Scientist: The target is a GIY-YIG nuclease family protein from the Patescibacteria group, and the site is a stretch of beta strand with neighbouring helices. The binder is a nanobody.

The target sequence is: MKYTVYVVRNRERNKIYIGYTSNLIKRLARHNKELPGKKSSFTSKMNGHWEVAYSEDHSTIEEAMAREKYLKSYRGRAFIKKIIGQ

The starting nanobody is: QVQLQESGGGLVQAGGSLRLSCAASGHTSTIRLTGWFRQAPGKEREFVGAIRWSDGSTSYADSVKDRFTISRDNAKNTVYLEMNNLKPEDTAVYYCAASRGVSITLSHILLYQYWGQGTQVTVSS

How do they meet?

Colleague: Every structure and outcome here is a computed prediction, not a measurement. Numbering runs sequentially along each chain, without an antibody scheme.

The binder's CDR3 lies along the strand, with Val102 and Ile104 making backbone hydrogen bonds to target Ser55 and Ala53. Binder His108, Leu110 and Leu111 cover a patch formed by target Tyr54, Lys82 and Ile83. Binder Arg100 hydrogen-bonds to target His58, and Arg32 in CDR1 forms a salt bridge with target Asp57.

Scientist: The first trial is Ser103Ala+His108Arg+Leu110Glu. What does it do?

Colleague: Ser103 starts out hydrogen-bonded to the backbone of target Ala53 and Ile83. His108 rests against target Lys82 and Ile83, and Leu110 against that same lysine. Together, the mutations are expected to help, so this becomes the parent sequence.

Ala103 only grazes the strand, Arg108 lies on target Ile83, and Glu110 on target Lys82. Binder Arg100 now contacts target Glu56, though near the like charge of target Arg67. An acid beside the lysine may be favorable, but no mutation can be credited alone.

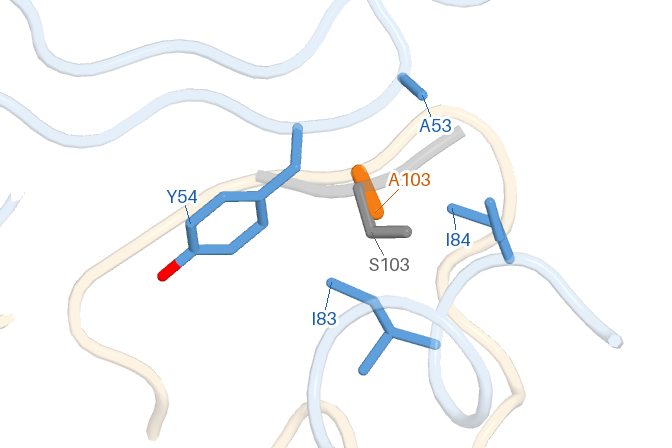
Ser103Ala is shown near target Ala53, Tyr54 and Ile83, with the old side chain gray, the new one orange and target residues blue. These views use one predicted model apiece and draw its polar contacts as dashes; the description keeps to bonds found in a majority of the models.

Scientist: What about Thr30Ser+Ile104Lys+Gln113Ala?

Colleague: Thr30 has no stable contact, Ile104 touches target Ala53 and pairs with its backbone, and Gln113 brushes target Tyr54 and Phe79. This set is predicted to be beneficial and is carried into the parent sequence.

Lys104 keeps the backbone bond and adds a salt bridge to target Glu51, while Ser30 and Ala113 make no lasting contact. Binder Arg32 and Arg108 gain hydrogen bonds to the backbone of target Asp57 and Ile83, respectively. The new charge pair plausibly contributes, although it isn't tested separately.

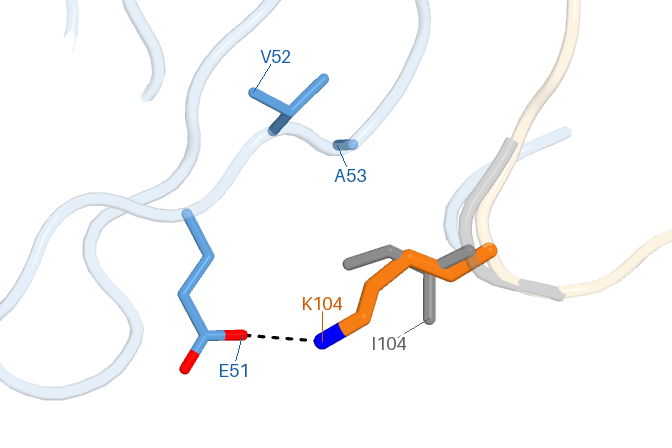
Ile104Lys is shown beside target Glu51, Val52 and Ala53.

Scientist: How does His27Asn+Arg32Gly+Gly101Ile fare?

Colleague: His27 skims target Glu63, Arg32 holds target Asp57, and the Gly101 backbone hydrogen-bonds to target Tyr54. The trial is expected to hurt badly, so the parent sequence stays. The binder can't be placed reliably, leaving its contacts unknown. Removing the arginine's charge or crowding the glycine's position could be responsible.

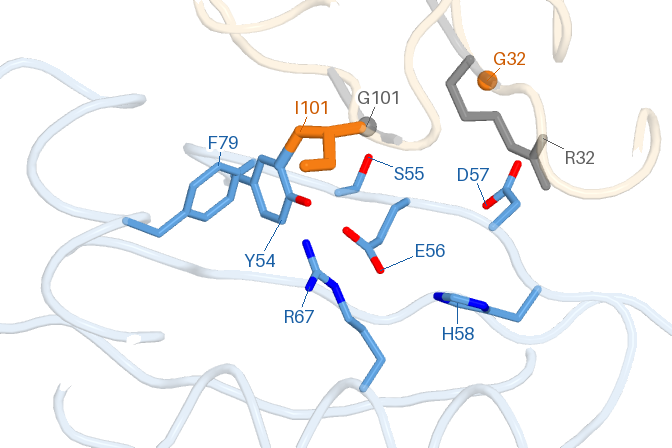
Gly101Ile and Arg32Gly appear with target Tyr54, Ser55, Glu56 and Asp57.

Scientist: And Arg32Lys+Val102Thr+Arg108Glu?

Colleague: In the parent sequence, these residues bond to target Asp57, Ser55 and Ile83, respectively. The combination is predicted to be strongly deleterious.

Lys32 retains the salt bridge, but Thr102 loses the backbone pairing. Glu108 sits against target Phe79, Lys82 and Ile83. Binder Ala103 and Thr105 now engage that isoleucine too, while binder Arg100 leaves target Glu56. This suggests that the loop shifts toward the helix at the expense of the strand.

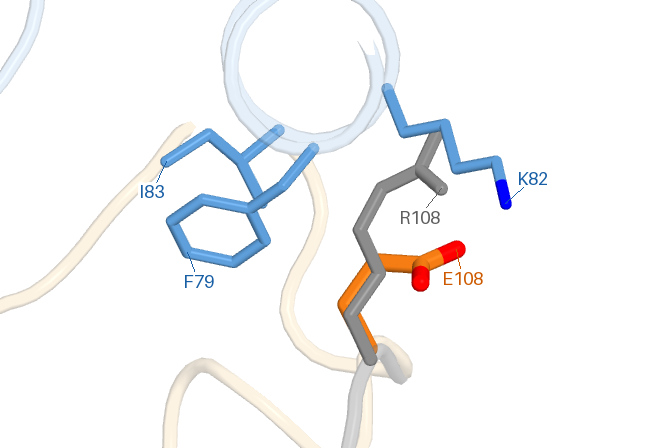
Arg108Glu is shown near target Phe79, Lys82 and Ile83, with the old binder laid onto the new pose.

Scientist: What happens with Arg100Lys+Arg108Lys+Leu111Arg?

Colleague: Arg100 leans on target Glu56, Arg108 on target Ile83, and Leu111 on target Tyr54 and Ile83. Replacing them is expected to hurt greatly. No dependable binding arrangement emerges. Both lysines preserve charge, so putting arginine on a hydrophobic patch is a natural suspect, though unproven.

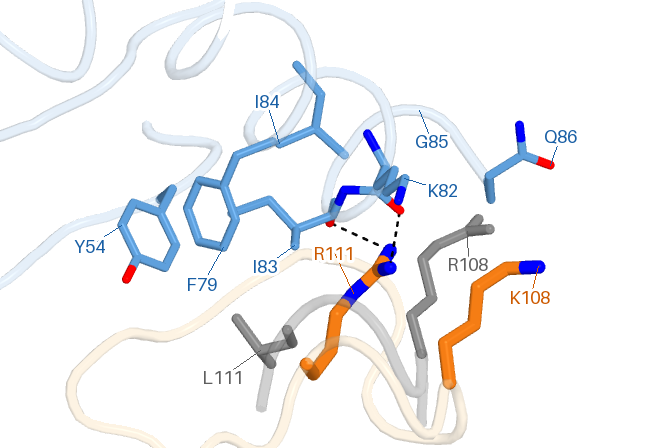
Arg108Lys and Leu111Arg are drawn with target Tyr54, Phe79, Lys82 and Ile83.

Scientist: What does Val102Ser+Lys104Arg+Arg108Leu do?

Colleague: Val102 pairs with target Ser55, Lys104 with target Glu51 and Ala53, and Arg108 with the backbone of target Ile83. The predicted effect is highly deleterious.

Ser102 keeps its backbone bond, but Arg104 hardly reaches its partners, and Leu108 touches the isoleucine without a hydrogen bond. Positive charge alone seems insufficient at binder position 104, where arginine's broader tip may fit less well.

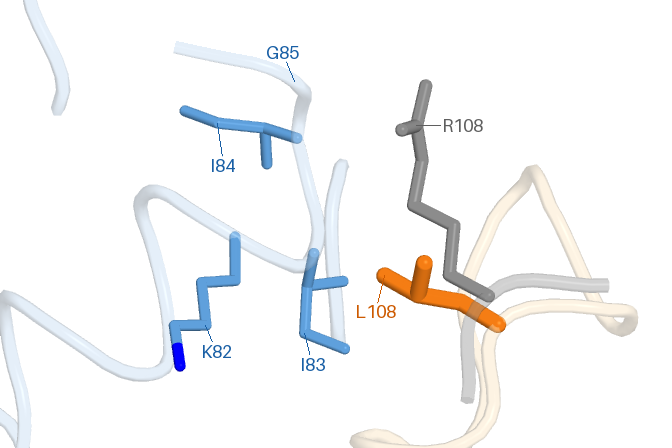
Arg108Leu is shown beside target Lys82, Ile83, Ile84 and Gly85.

Scientist: How about Arg32His+Gly101Ala+Glu110Gln?

Colleague: The original residues meet target Asp57, Tyr54 and Lys82, in that order. These mutations are expected to hurt severely, and the binder's position becomes uncertain. Histidine is shorter than arginine and mostly uncharged, and glutamine removes a charge beside the lysine, so attraction may weaken. Even alanine might crowd the glycine's place.

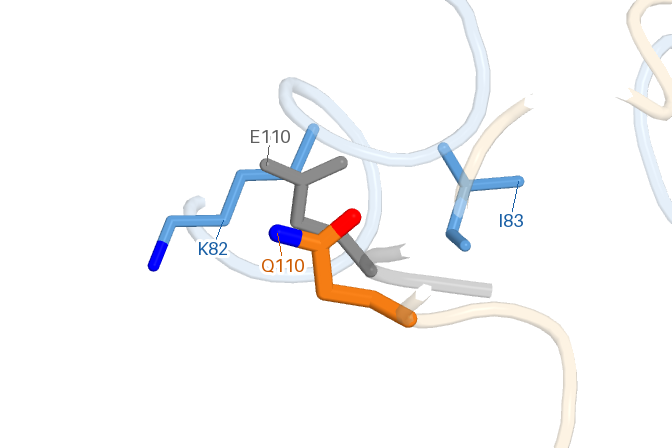
Glu110Gln appears next to target Lys82 and Ile83.

Scientist: What comes of Arg100Lys+Gly101Asn+Lys104Glu?

Colleague: Arg100 contacts target Glu56, Gly101 bonds to target Tyr54, and Lys104 bridges to target Glu51. A strongly deleterious effect is predicted, with no trustworthy model of the complex. Glu104 would face another acid in the old arrangement, so repulsion is one likely factor.

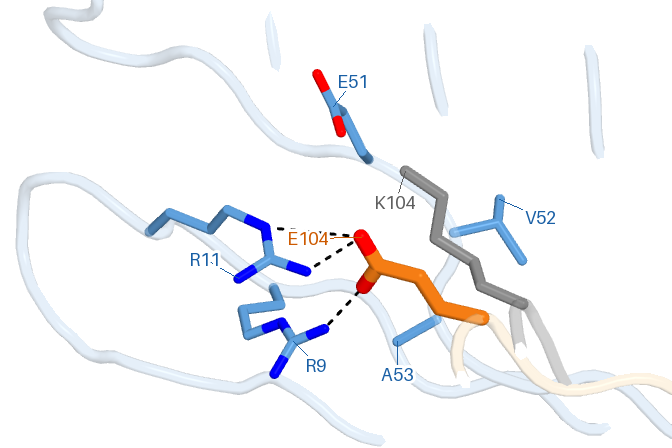
Lys104Glu is drawn with target Arg9, Arg11, Glu51 and Ala53.

Scientist: And the trial with Arg32Leu+Arg100Asp+Val102Ile?

Colleague: The arginines meet target Asp57 and Glu56, while Val102 pairs with target Ser55. This is expected to hurt a great deal.

Ile102 preserves the backbone bond, but Leu32 and Asp100 only brush the strand, and binder Arg108 loses its hydrogen bond to target Ile83. This acidic stretch probably suits positive partners better than a hydrocarbon or another acid.

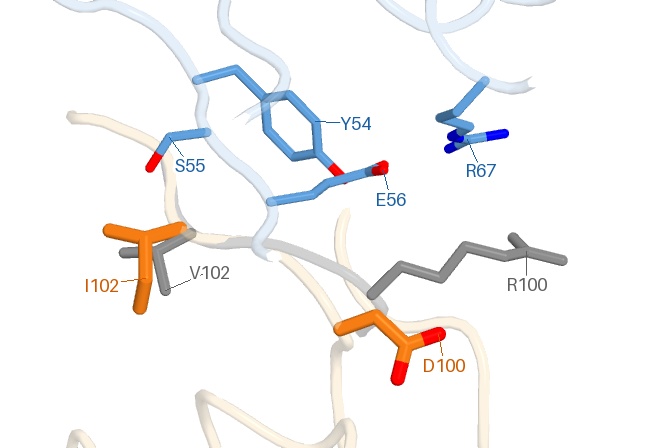
Arg100Asp and Val102Ile are shown with target Tyr54, Ser55, Glu56 and Arg67.

Scientist: What is the prediction for Lys104Ile+Arg108Pro+Leu111Ile?

Colleague: Lys104 has its salt bridge to target Glu51, Arg108 bonds to target Ile83, and Leu111 spans target Tyr54 and Ile83. The set is predicted to be very deleterious.

Ile104 keeps the backbone pairing and touches the glutamate, but cannot form a salt bridge. Pro108 and Ile111 simply rest on target Ile83. Binder Arg100 gains a hydrogen bond to target His58, while binder Arg32 loses its packing and backbone bond with target Asp57. Several separate losses may add up.

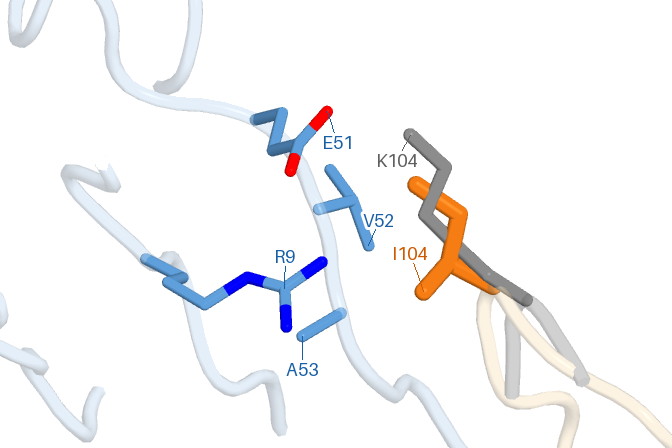
Lys104Ile appears with target Arg9, Glu51, Val52 and Ala53.

Scientist: How does Arg32Met+Arg100Asn+Gly101Lys compare with the parent sequence?

Colleague: There, these positions contact target Asp57, Glu56 and Tyr54. Changing them is expected to hurt heavily, and the model settles on no clear placement. Both arginines facing the acidic stretch are gone, and a lysine at the glycine's position apparently cannot compensate.

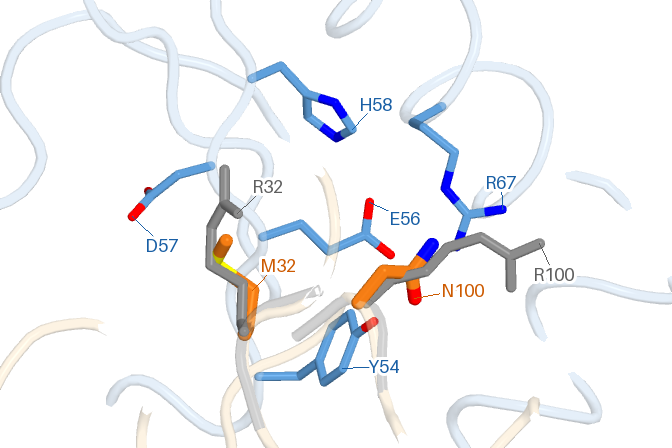
Arg32Met and Arg100Asn are shown near target Glu56, Asp57 and His58, with the variant laid onto the parent's pose.

Scientist: What about Ser29Asp+Thr105Asp+Arg108His?

Colleague: Ser29 and Thr105 have no persistent contacts, whereas Arg108 lies against target Ile83 and bonds to its backbone. The trial is predicted to be deleterious, though less so than the preceding one.

Neither aspartate engages the target. His108 keeps the packing without the hydrogen bond, and binder Arg32 loses its bond to the backbone of target Asp57. Those missing bonds may account for the decline.

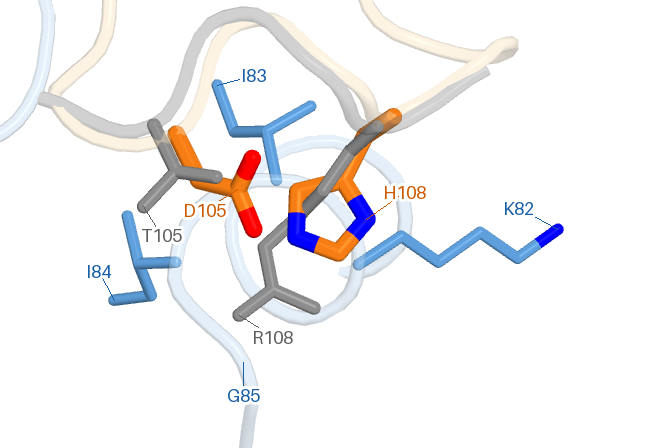
Arg108His and Thr105Asp are drawn with target Lys82, Ile83, Ile84 and Gly85.

Scientist: What follows from Gly101Asn+Ala103Met+Lys104Met?

Colleague: Gly101 bonds to target Tyr54, Ala103 lightly touches target Ala53 and Tyr54, and Lys104 holds target Glu51 and Ala53. The mutations are expected to hurt sharply. The complex is too uncertain to assign contacts, but added bulk could obstruct strand pairing, and methionine lacks lysine's charge.

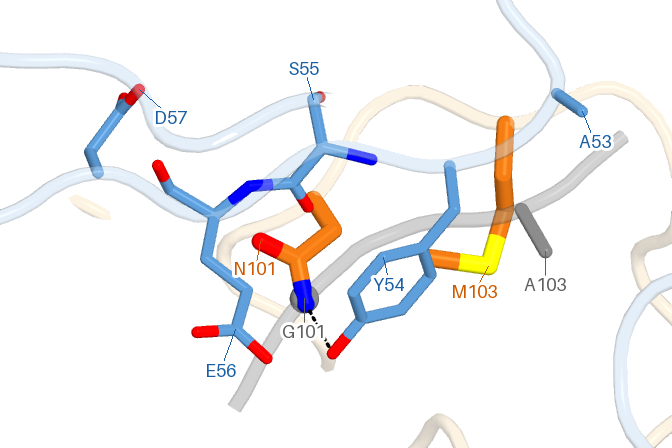
Gly101Asn and Ala103Met are shown along target residues Ala53 through Asp57.

Scientist: And Ala103Met+Arg108Tyr+Leu111Ser?

Colleague: Ala103 grazes the strand, Arg108 and Leu111 share target Ile83, and the leucine also covers target Tyr54. This trial is predicted to be severely deleterious, without a reliable binding geometry. Small, polar serine may leave the hydrophobic patch uncovered, although either of the other mutations could matter.

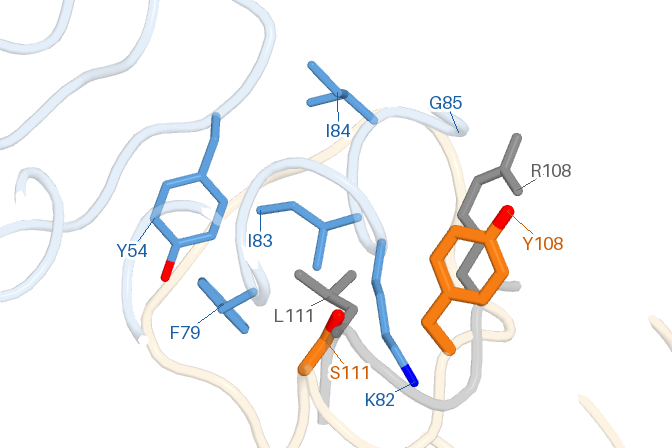
Arg108Tyr and Leu111Ser appear with target Tyr54, Phe79, Lys82 and Ile83.

Scientist: How does Arg32Leu+Lys104Asn+Leu111Phe turn out?

Colleague: Arg32 and Lys104 form salt bridges to target Asp57 and Glu51, and Leu111 sits on target Tyr54 and Ile83. The change is expected to hurt substantially. Where the binder would sit is unclear, perhaps because it loses the charge pairing at both ends of the strand.

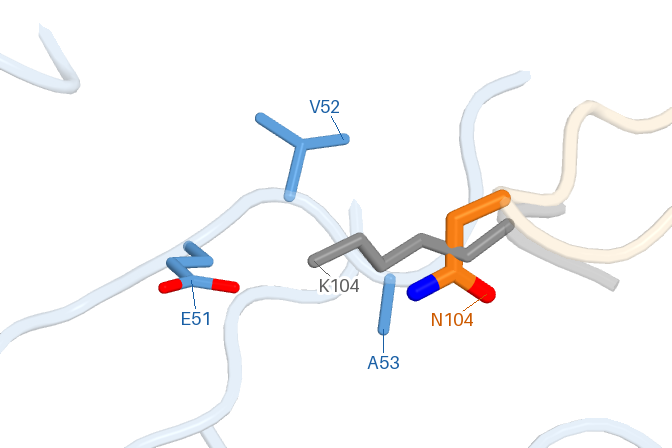
Lys104Asn is shown beside target Glu51, Val52 and Ala53, with the variant superimposed on the parent's pose.

Scientist: What about Arg32Leu+Val102Ala+Leu111Phe?

Colleague: Arg32 and Leu111 have the contacts just described, and Val102 pairs with target Ser55. Again the prediction is strongly deleterious, with no credible placement. Keeping binder Lys104 isn't enough here, which casts suspicion on the shared Arg32Leu and Leu111Phe without separating them or clearing Val102Ala.

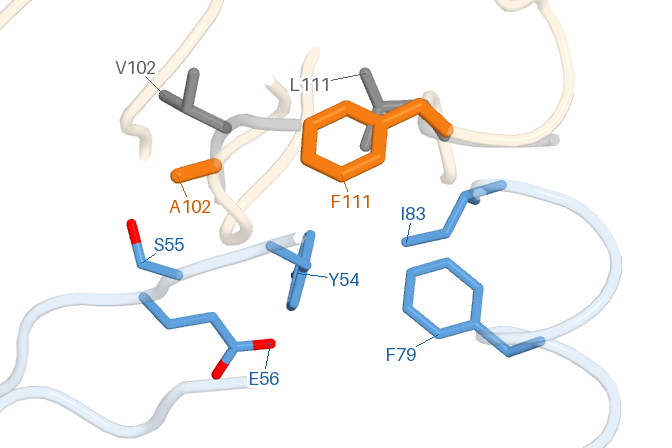
Leu111Phe and Val102Ala are drawn near target Tyr54, Ser55, Phe79 and Ile83, with the variant laid onto the parent's pose.

Scientist: What does Arg32Lys+Gly101Gln+Leu111Arg give?

Colleague: Arg32 grips target Asp57, while Gly101 and Leu111 both meet target Tyr54. These replacements are expected to hurt badly, and the interface is unresolved. Lys32 can keep the salt bridge, as seen earlier, so bulk and charge around the tyrosine may be the greater problem.

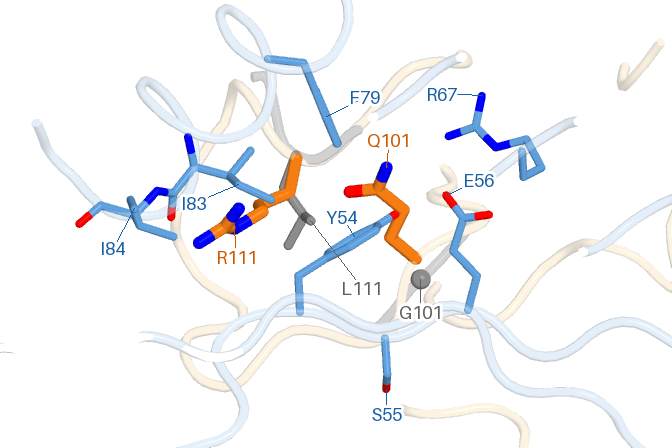
Leu111Arg and Gly101Gln appear near target Tyr54, Glu56, Phe79 and Ile83, with the variant overlaid on the parent's pose.

Scientist: And Arg32Gln+Gly101Glu+Lys104Arg?

Colleague: The existing residues line the strand, meeting target Asp57, Tyr54 and Glu51, respectively. Their replacement is predicted to be highly deleterious. No firm contacts can be read, but losing a positive charge and adding a negative one near an acidic strand is probably unfavorable.

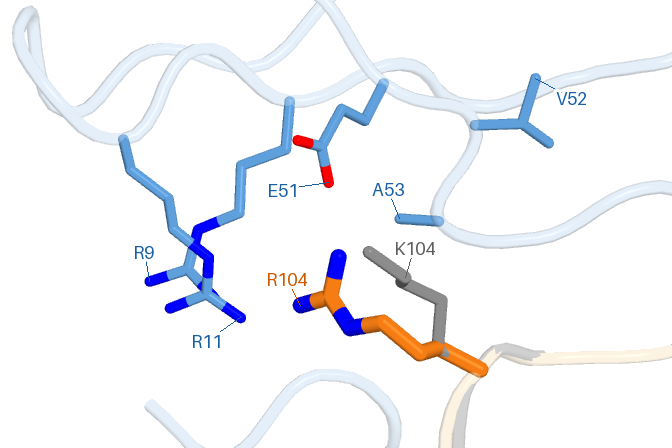
Lys104Arg is shown with target Arg9, Arg11, Glu51 and Ala53, with the variant laid onto the parent's pose.

Scientist: Which design is best overall?

Colleague: It is the parent sequence from the second trial, carrying Thr30Ser+Ser103Ala+Ile104Lys+His108Arg+Leu110Glu+Gln113Ala. It is predicted to be far better than the start, and its interface is modelled with confidence.

Its sequence is: QVQLQESGGGLVQAGGSLRLSCAASGHTSSIRLTGWFRQAPGKEREFVGAIRWSDGSTSYADSVKDRFTISRDNAKNTVYLEMNNLKPEDTAVYYCAASRGVAKTLSRIELYAYWGQGTQVTVSS

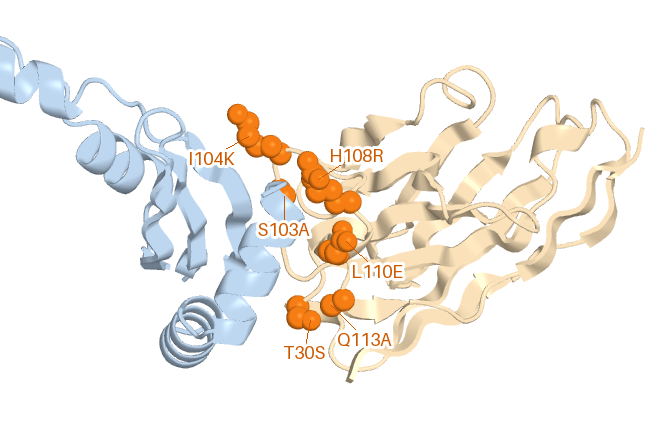
The whole final complex shows the target in pale blue and the binder in pale orange, with side chains that differ from the start as orange spheres.

Scientist: What does this target want from a binder?

Colleague: The mutations come in groups, so individual preferences are inferences. The predictions favor a CDR3 whose backbone pairs with target Ser55 and Ala53 through binder positions 102 and 104, with small Gly101 and Ala103 flanking Val102. They favor positive side chains along the acidic strand: Arg32 for target Asp57, Arg100 for target Glu56, and Lys104 for target Glu51.

Toward the helix, they favor aliphatic Leu111 over target Tyr54 and Ile83, Arg108 reaching that isoleucine's backbone, and Glu110 beside target Lys82.

They disfavor combinations that replace binder Gly101, remove the positive charges, or change Leu111's shape or polarity. Even swaps between lysine and arginine deserve caution, since every variant containing one is predicted to be much worse.